# Tuning an antibody against a plant cytochrome c oxidase subunit

The target is a subunit of cytochrome c oxidase, the last enzyme of the respiratory chain, from the flowering plant group Pentapetalae. The site is mostly helical, with a short loop between helices, and the binder is an antibody Fv.

Target sequence: MAEIELKTAPADFRFPTTNQTRHCFTRYIEFHRCLAAKGEESVDCAKFAKYYRSLCPGEWVERWNEQRENGSFPGPL

Starting Fv: VH: QVQLQQSGAELVKPGASVKISCKASGVTFTDYVYNWVKQRPGKGLEWIGQIFPKEDVINYNGKFKGKATLTADKSSSTAYMQLSSLSSEDSAVYFCARLNPDLGPGNMAYWGQGTSVTVSS VL: DIQMTQTTSSLSASLGDRVTISCRASQDLKHYVNWYQQKPDGTVKLLIYYASKLASGVPSRFSGSGSGTDYSLTISNLEQEDIATYFCQQTYSATITFGGGTKLEIK

Computed backbone of the complex, before any changes:
């Protein structure tokens, strides 16, 4: 089975480009793509969750969770 | 067990710079975010900024941009904060604090003992 | 920046009392509020995270509550060791801010 390797996305003019924003958003996407590849119950994705929890303020996580729930999330999932 | 050991008290002159250290033990240093907090007498707590050594991500409170510079030395498991162009308003106790990722954003689950900086003419 | 206001800067209470310390935010924080205790010797400890969750090793006489812009820390059955200053903190915004602190003294 191939191991999932994810990289920080290149700059994207559709999103604000602070260092924190870019890394936070990338780690959030990385976690959710890991769950999609390995299953929602996978413990292998826990390390990615720790990364975005370390970088993302509550406001951004709340917004992105809501957008994922209603199908409007702007990132590549 | 997590321990954050800060460098000792500093007595410095106006206009000088000071560099405070925060050595982490009991953890893989680079895996965590380290916050810095200022406490002036009678003024409560002010967040200065944070550093994530693994990603080289540094965030500052806008009030401290140009005053504080955060760095980390991965080989010594030590976070640093340099304060420049010191004035009497910089006299305070400065804390480092480590985030616990399991407790949500911005938490300061583990605190250093604090470093007193006194700026006197 | 989100302002965090603790209007009571100090209060006194008796051993065994129940005390509530209030914190008001300038906007809805969606429970992204933490509480800290600073002992007289200067040591700081996380008590409560996410408005109401108790940090590891913290006595159950401490509890947190609130929603929206209004949050509270409650200490039941006050003990001598609870002499400290208590700070609220918001982590909803990327710029972390603290309340001004409430100093608790025991008569």
């Amino acid at each position: 089975m191939a191991e999932i390797e994810l990289k920080t996305a290149p700059a994207d003019f559709r999103f604000p480009t602070t260092n924190q924003t870019r890394h936070c958003f990338t780690r959030y996407i990385e976690f959710h793509r890991c769950l999609a590849a390995k299953g929602e119950e996978s413990v292998d994705c826990a390390k990615f969750a720790k990364y975005y929890r370390s970088l993302c303020p509550g406001e951004w996580v709340e917004r992105w969770n809501e957008q994922r729930e209603n199908g409007s999330f702007p990132g590549p999932l | 067990q997590v321990q954050l050991q800060q460098s000792g008290a500093e007595l410095v002159k106006p206009g000088a710079s000071v560099k405070i250290s925060c050595k982490a033990s009991g953890v893989t240093f680079t895996d965590y975010v380290y916050n810095w907090v200022k406490q002036r007498p009678g003024k409560g707590l002010e967040w200065i900024g944070q550093i994530f050594p693994k990603e080289d991500v540094i965030n500052y409170n806008g009030k401290f941009k140009g005053k504080a510079t955060l760095t980390a030395d991965k080989s010594s498991s030590t976070a640093y904060m340099q304060l420049s162009s010191l004035s009497s308003e910089d006299s305070a106790v400065y804390f480092c604090a480590r985030l616990n990722p399991d407790l949500g954003p911005g938490n300061m689950a583990y605190w250093g003992q604090g470093t007193s900086v006194t700026v006197s003419s | 920046d989100i302002q965090m206001t603790q209007t009571t800067s100090s209060l006194s209470a008796s051993l065994g009392d129940r005390v509530t310390i209030s914190c008001r935010a300038s906007q809805d924080l969606k429970h992204y509020v933490n509480w800290y205790q600073q002992k007289p010797d200067g040591t700081v400890k996380l008590l409560i995270y996410y408005a109401s969750k108790l940090a590891s090793g913290v006595p159950s006489r401490f509890s947190g509550s609130g929603s929206g812009t209004d949050y509270s820390l409650t200490i039941s059955n006050l003990e001598q060791e609870d002499i400290a200053t208590y700070f609220c903190q918001q982590t909803y915004s990327a710029t972390i801010t603290f309340g001004g602190g409430t100093k608790l003294e025991i008569k």

Antibody residues carry a VH or VL label and are numbered sequentially along each chain. At the start, VH faces the target helices around Q20 and S54, while VL covers the stretch from target P57 to E62.

Every structure and binding effect described here comes from prediction rather than measurement. Each design makes one or more swaps in the incumbent, the best sequence so far, and is compared with it.

## Design 1: VH V33H / VL A94Y

VH V33 rests against target S54, and VL A94 against target P57. Enlarging both is expected to reduce affinity sharply, so the starting Fv stays.

The histidine meets target L55 and the tyrosine target W60, while VH K54 and V57 lose their packing against target Y51 and L55, respectively. The rings may push the partners out of register, though neither swap can be blamed alone.

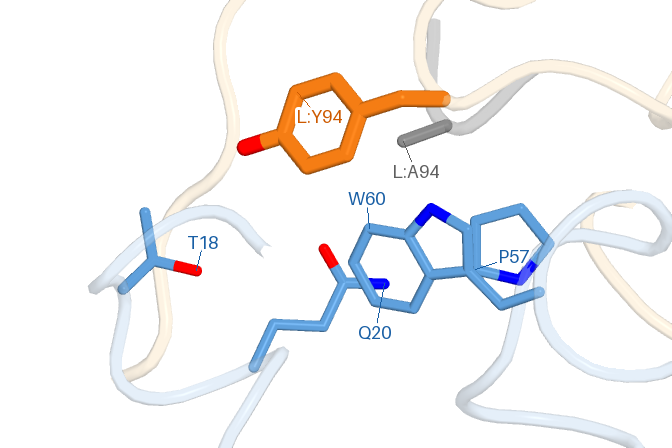
VL A94Y near target Q20, P57 and W60, with the old side chain in gray, the new one in orange and target residues in blue. Here and below, any dashes link polar atoms that lie close in one sampled model; the text counts only contacts that most of the models share.

## Design 2: VH V57K

In CDR-H2, VH V57 nestles among target Q20, H23 and L55. Lysine here is strongly disfavored by the calculation and is dropped.

It touches only target H23, and the hydrogen bond from VH N59 to target Q20 disappears. A long, charged chain seems a poor substitute for compact, nonpolar valine.

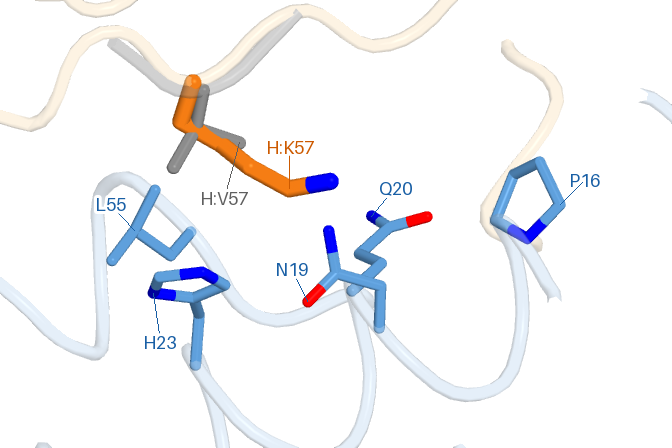
VH V57K near target Q20, H23 and L55, with the old binder laid onto the new pose.

## Design 3: VL Y32A/A94M

VL Y32 lies against target G58 and E62, hydrogen bonding to the latter, and VL A94 touches target P57. The pair of swaps is expected to reduce affinity greatly, and the incumbent stands.

The complex cannot be modelled reliably, so there are no new contacts to interpret. The missing ring, the larger methionine or both could be responsible.

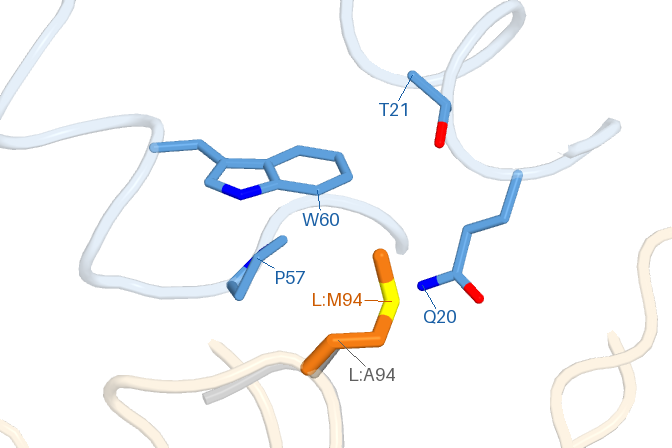
VL A94M with target Q20, T21, P57 and W60.

## Design 4: VH I58N

VH I58 sits between interface residues in CDR-H2 but has no lasting contact with the target. With asparagine, predicted affinity is about the same, and the swap is not kept.

The new side chain also stays unengaged, which probably explains why its polarity matters so little.

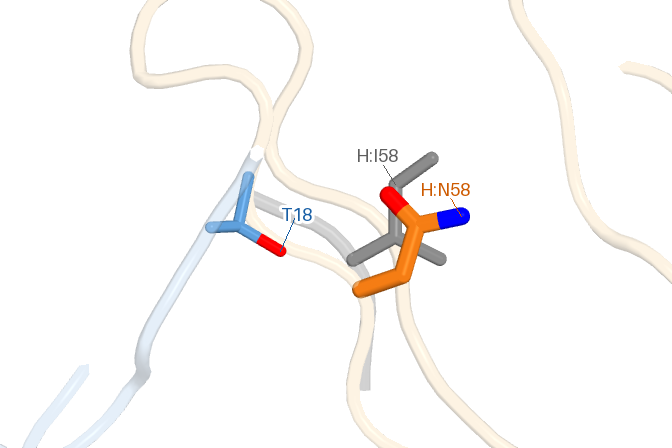
VH I58N with target T18.

## Design 5: VH P101A

In CDR-H3, VH P101 leans on target K50. The calculation is indifferent to alanine, so proline stays.

Alanine still reaches target K50, suggesting that this contact does not require the proline ring.

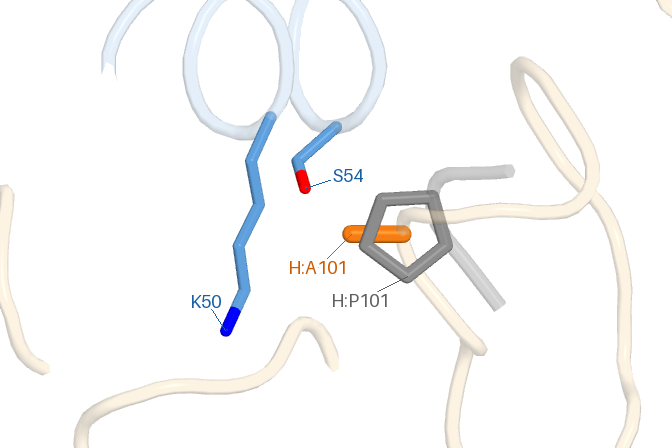
VH P101A beside target K50 and S54.

## Design 6: VH P105N

Farther along CDR-H3, VH P105 meets target P57. Asparagine is expected to leave affinity essentially unchanged and is set aside.

It keeps that contact, touches target C56 and hydrogen bonds to the C56 backbone. The bond may only repay the cost of stripping water from the amide.

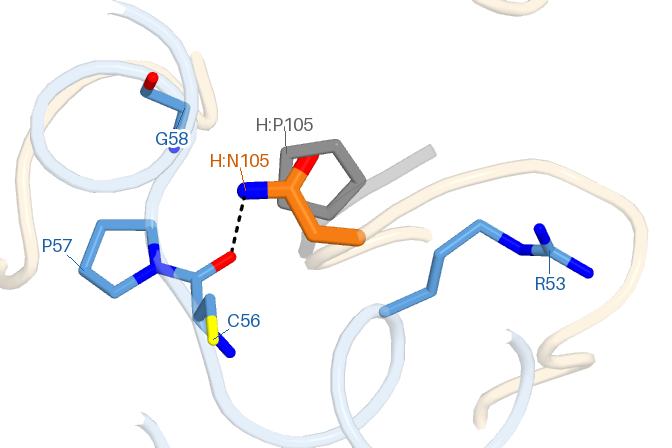
VH P105N with target R53, C56, P57 and G58.

## Design 7: VH P101S

Serine now replaces VH P101, the neighbor of target K50. The result is a computed tie, which leaves the incumbent in place.

Serine maintains the contact, and VH D31 gains a salt bridge to target K50. Such charge pairs often add little when water competes for them, as may happen here.

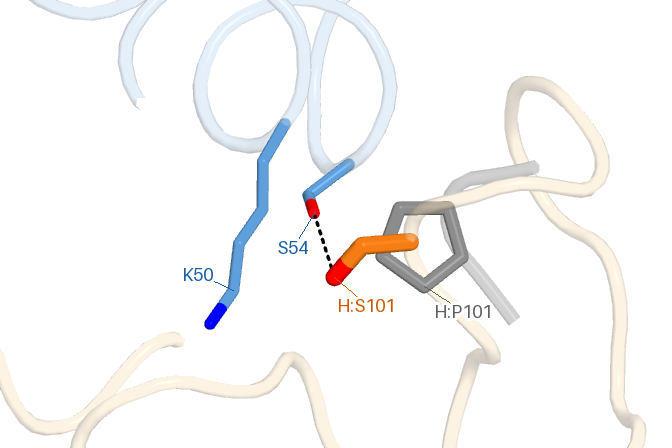
VH P101S beside target K50 and S54.

## Design 8: VL S93F

VL S93, in CDR-L3, only grazes target P57. Phenylalanine is neither favored nor disfavored by the calculation, and serine remains.

The ring settles against target E59, a charged residue that probably offers little reward for added nonpolar surface.

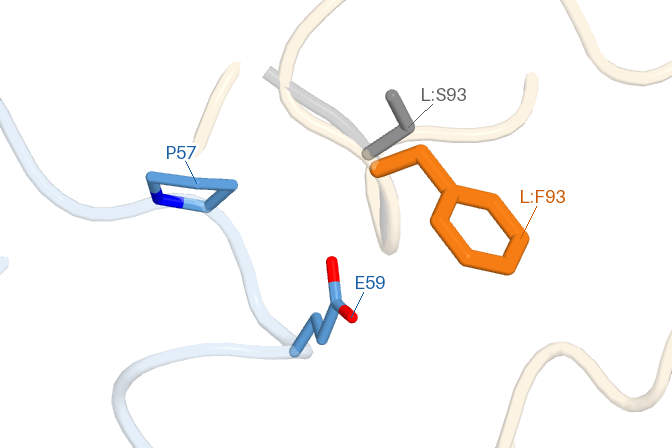
VL S93F with target P57 and E59.

## Design 9: VH V33T

Threonine replaces VH V33, the CDR-H1 residue resting on target S54. This swap is expected to enhance affinity, and the design becomes the incumbent.

Threonine preserves the contact and adds a hydrogen bond to the target S54 backbone. The likely advantage is a hydroxyl delivered in nearly the shape of valine. Elsewhere, VH D31 forms a salt bridge with target K50 and VH P105 reaches target G58, while VH K54 loses its hydrogen bond to target Y51.

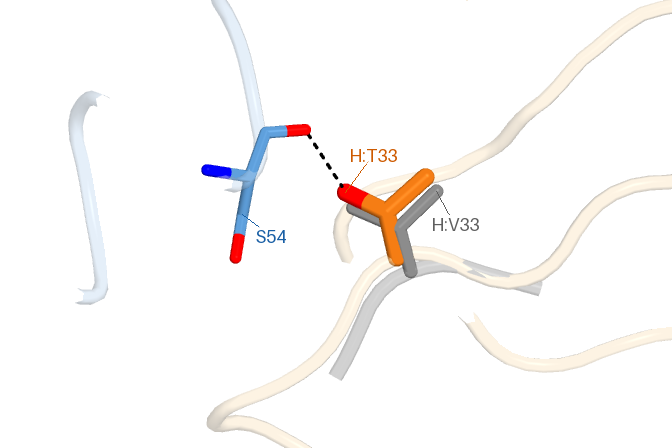
VH V33T beside target S54.

## Design 10: VH P101I

With VH T33 in place, VH P101 still touches target K50. Isoleucine here is disfavored by the calculation and is discarded.

It retains the contact, but VH Y32 parts from target K50 and VH P105 from target G58. Since alanine and serine are tolerated in the earlier background, the branched bulk may be displacing nearby residues.

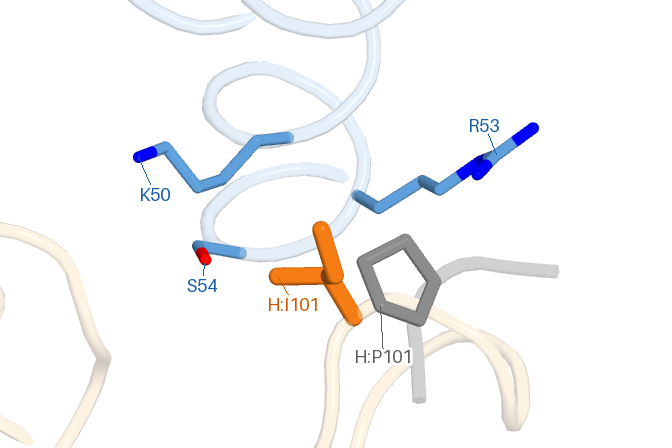
VH P101I with target K50, R53 and S54.

## Design 11: VH L99Q

VH L99, in CDR-H3, presses against target S54. Glutamine is favored by the calculation and joins VH T33 in the incumbent.

It trades that contact for a hydrogen bond to the target R53 backbone, while VH P105 loses touch with target G58. As in design 9, a polar group of suitable reach appears to serve this stretch of backbone better than hydrocarbon does.

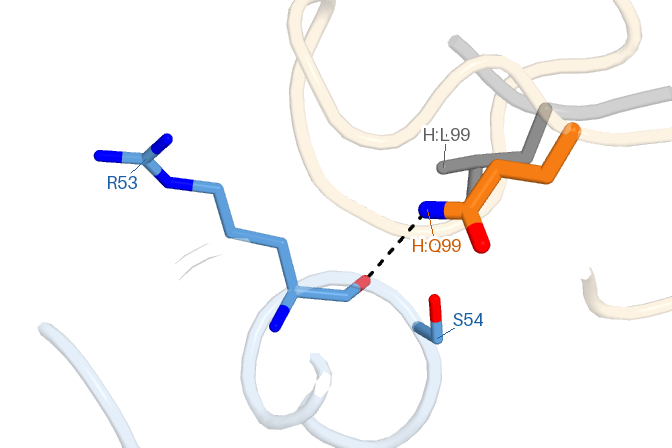
VH L99Q beside target R53 and S54.

## Design 12: VL Y92F

VL Y92 lies along target G58 and E59, linked to them by backbone-to-backbone hydrogen bonds. Removing its hydroxyl makes no appreciable difference to predicted affinity, so tyrosine stays.

Phenylalanine preserves all these interactions, which evidently rely on the main chain and ring.

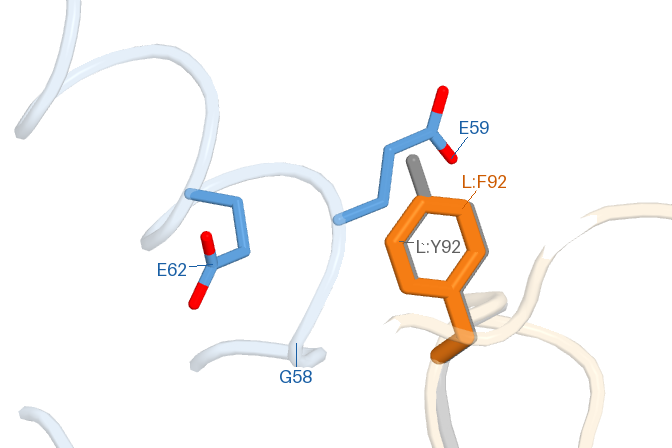
VL Y92F with target G58, E59 and E62.

## Design 13: VH V57E

In the incumbent, VH V57 touches target N19, Q20, H23 and L55. Glutamate is expected to reduce affinity and is not adopted.

It hydrogen bonds to target H23 and the Q20 backbone, but the existing bonds from VH E55 to target H23 and from VH N59 to target Q20 vanish. Both charges have now disturbed VH N59, suggesting that this spot suits a small, neutral side chain.

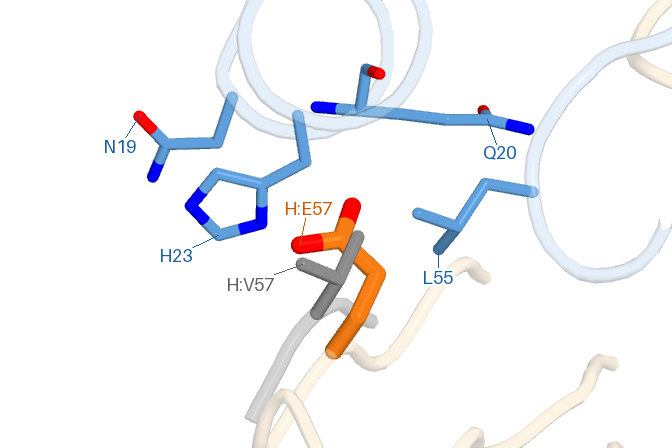
VH V57E among target N19, Q20, H23 and L55.

## Design 14: VH D56M / VL Y32F

VH D56 just brushes target N19, while VL Y32 contacts target G58 and hydrogen bonds to target E62. Together the swaps leave expected affinity about level, and neither is carried forward.

Methionine finds no stable partner. Phenylalanine stays against target G58 and E62 without the hydrogen bond, and VL K30 loses contact with E62. The hydroxyl looks dispensable, unless the swaps offset each other.

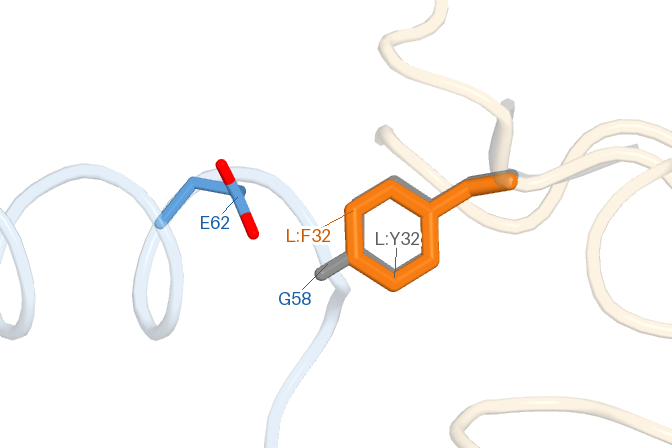
VL Y32F beside target G58 and E62.

## Design 15: VH E55D/P105V

VH E55 hydrogen bonds to target H23 and forms a salt bridge with target R27, and VH P105 touches target P57. The combination is expected to enhance affinity, and both swaps enter the incumbent.

Aspartate keeps the same partners with a shorter side chain, and valine spreads across target R53, C56 and P57. A less flexible acid, broader packing or both could help, but neither swap is tested alone.

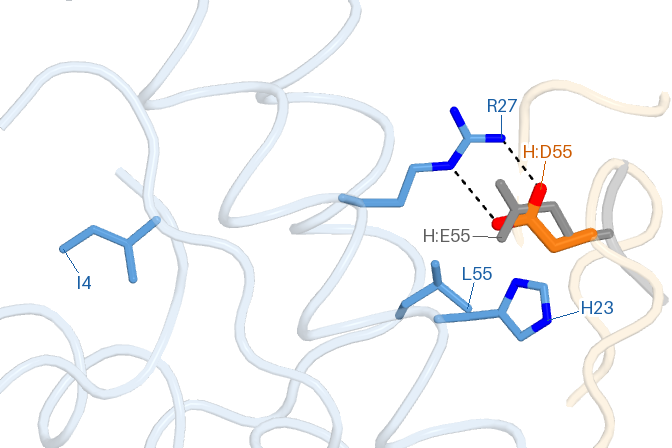
VH E55D with target H23, R27 and L55.

## Design 16: VH T33H

VH T33 hydrogen bonds to the target S54 backbone. Histidine in its place is heavily disfavored by the calculation, so threonine is retained.

The ring gives up that bond and meets target L55. VH Q99 and V105 gain interactions around target R53 and S54, but VH F52 loses target S54 and L55, and VH K54 loses target Y51. Histidine probably crowds CDR-H2 away, which may also contribute to the outcome of design 1.

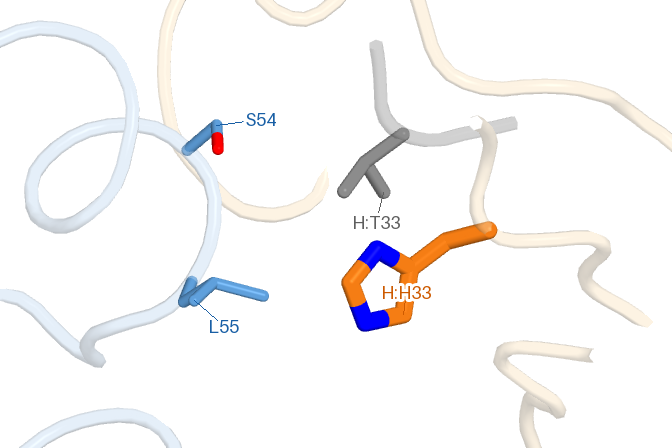
VH T33H beside target S54 and L55.

## The final design

Design 15 is the overall best. It carries VH V33T/E55D/L99Q/P105V with VL unchanged, and is expected to enhance affinity greatly over the start, with a confidently modelled interface.

Final Fv: VH: QVQLQQSGAELVKPGASVKISCKASGVTFTDYTYNWVKQRPGKGLEWIGQIFPKDDVINYNGKFKGKATLTADKSSSTAYMQLSSLSSEDSAVYFCARQNPDLGVGNMAYWGQGTSVTVSS VL: DIQMTQTTSSLSASLGDRVTISCRASQDLKHYVNWYQQKPDGTVKLLIYYASKLASGVPSRFSGSGSGTDYSLTISNLEQEDIATYFCQQTYSATITFGGGTKLEIK

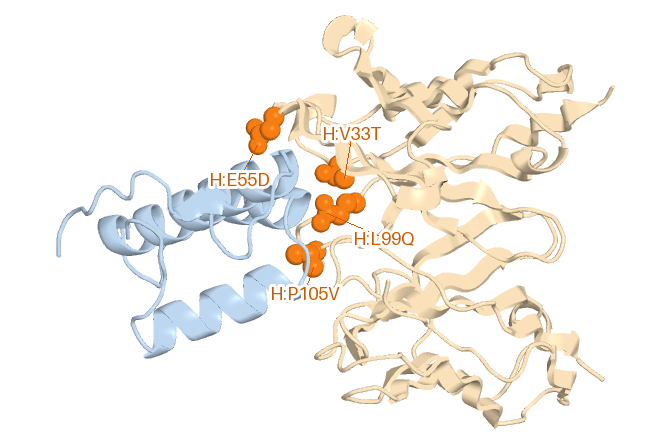
The final complex, with the target in pale blue, the binder in pale orange and side chains that differ from the start as orange spheres.

## What this target wants

The predictions favor modestly sized polar side chains facing the backbone of target R53 and S54: threonine at VH 33 and glutamine at VH 99. They also favor, as a pair, aspartate at VH 55 beside target H23 and R27, and valine at VH 105 against target R53, C56 and P57.

Compact, nonpolar VH V57 is preferred next to target Q20 and L55, with VH N59 bonding to Q20, VH F52 covering target S54 and L55, and VH K54 meeting target Y51. Around target G58, the models keep aromatic rings at VL 32 and 92, whose hydroxyls appear optional, and backbone hydrogen bonds from VL 91 and 92.

The calculations argue against histidine at VH 33, lysine or glutamate at VH 57, and bulky isoleucine at VH 101. Enlarging VL A94 and stripping the ring from VL Y32 are also suspect, though both are seen only in combinations. On this surface, a new contact appears most useful when it fits without dislodging the main contacts around it.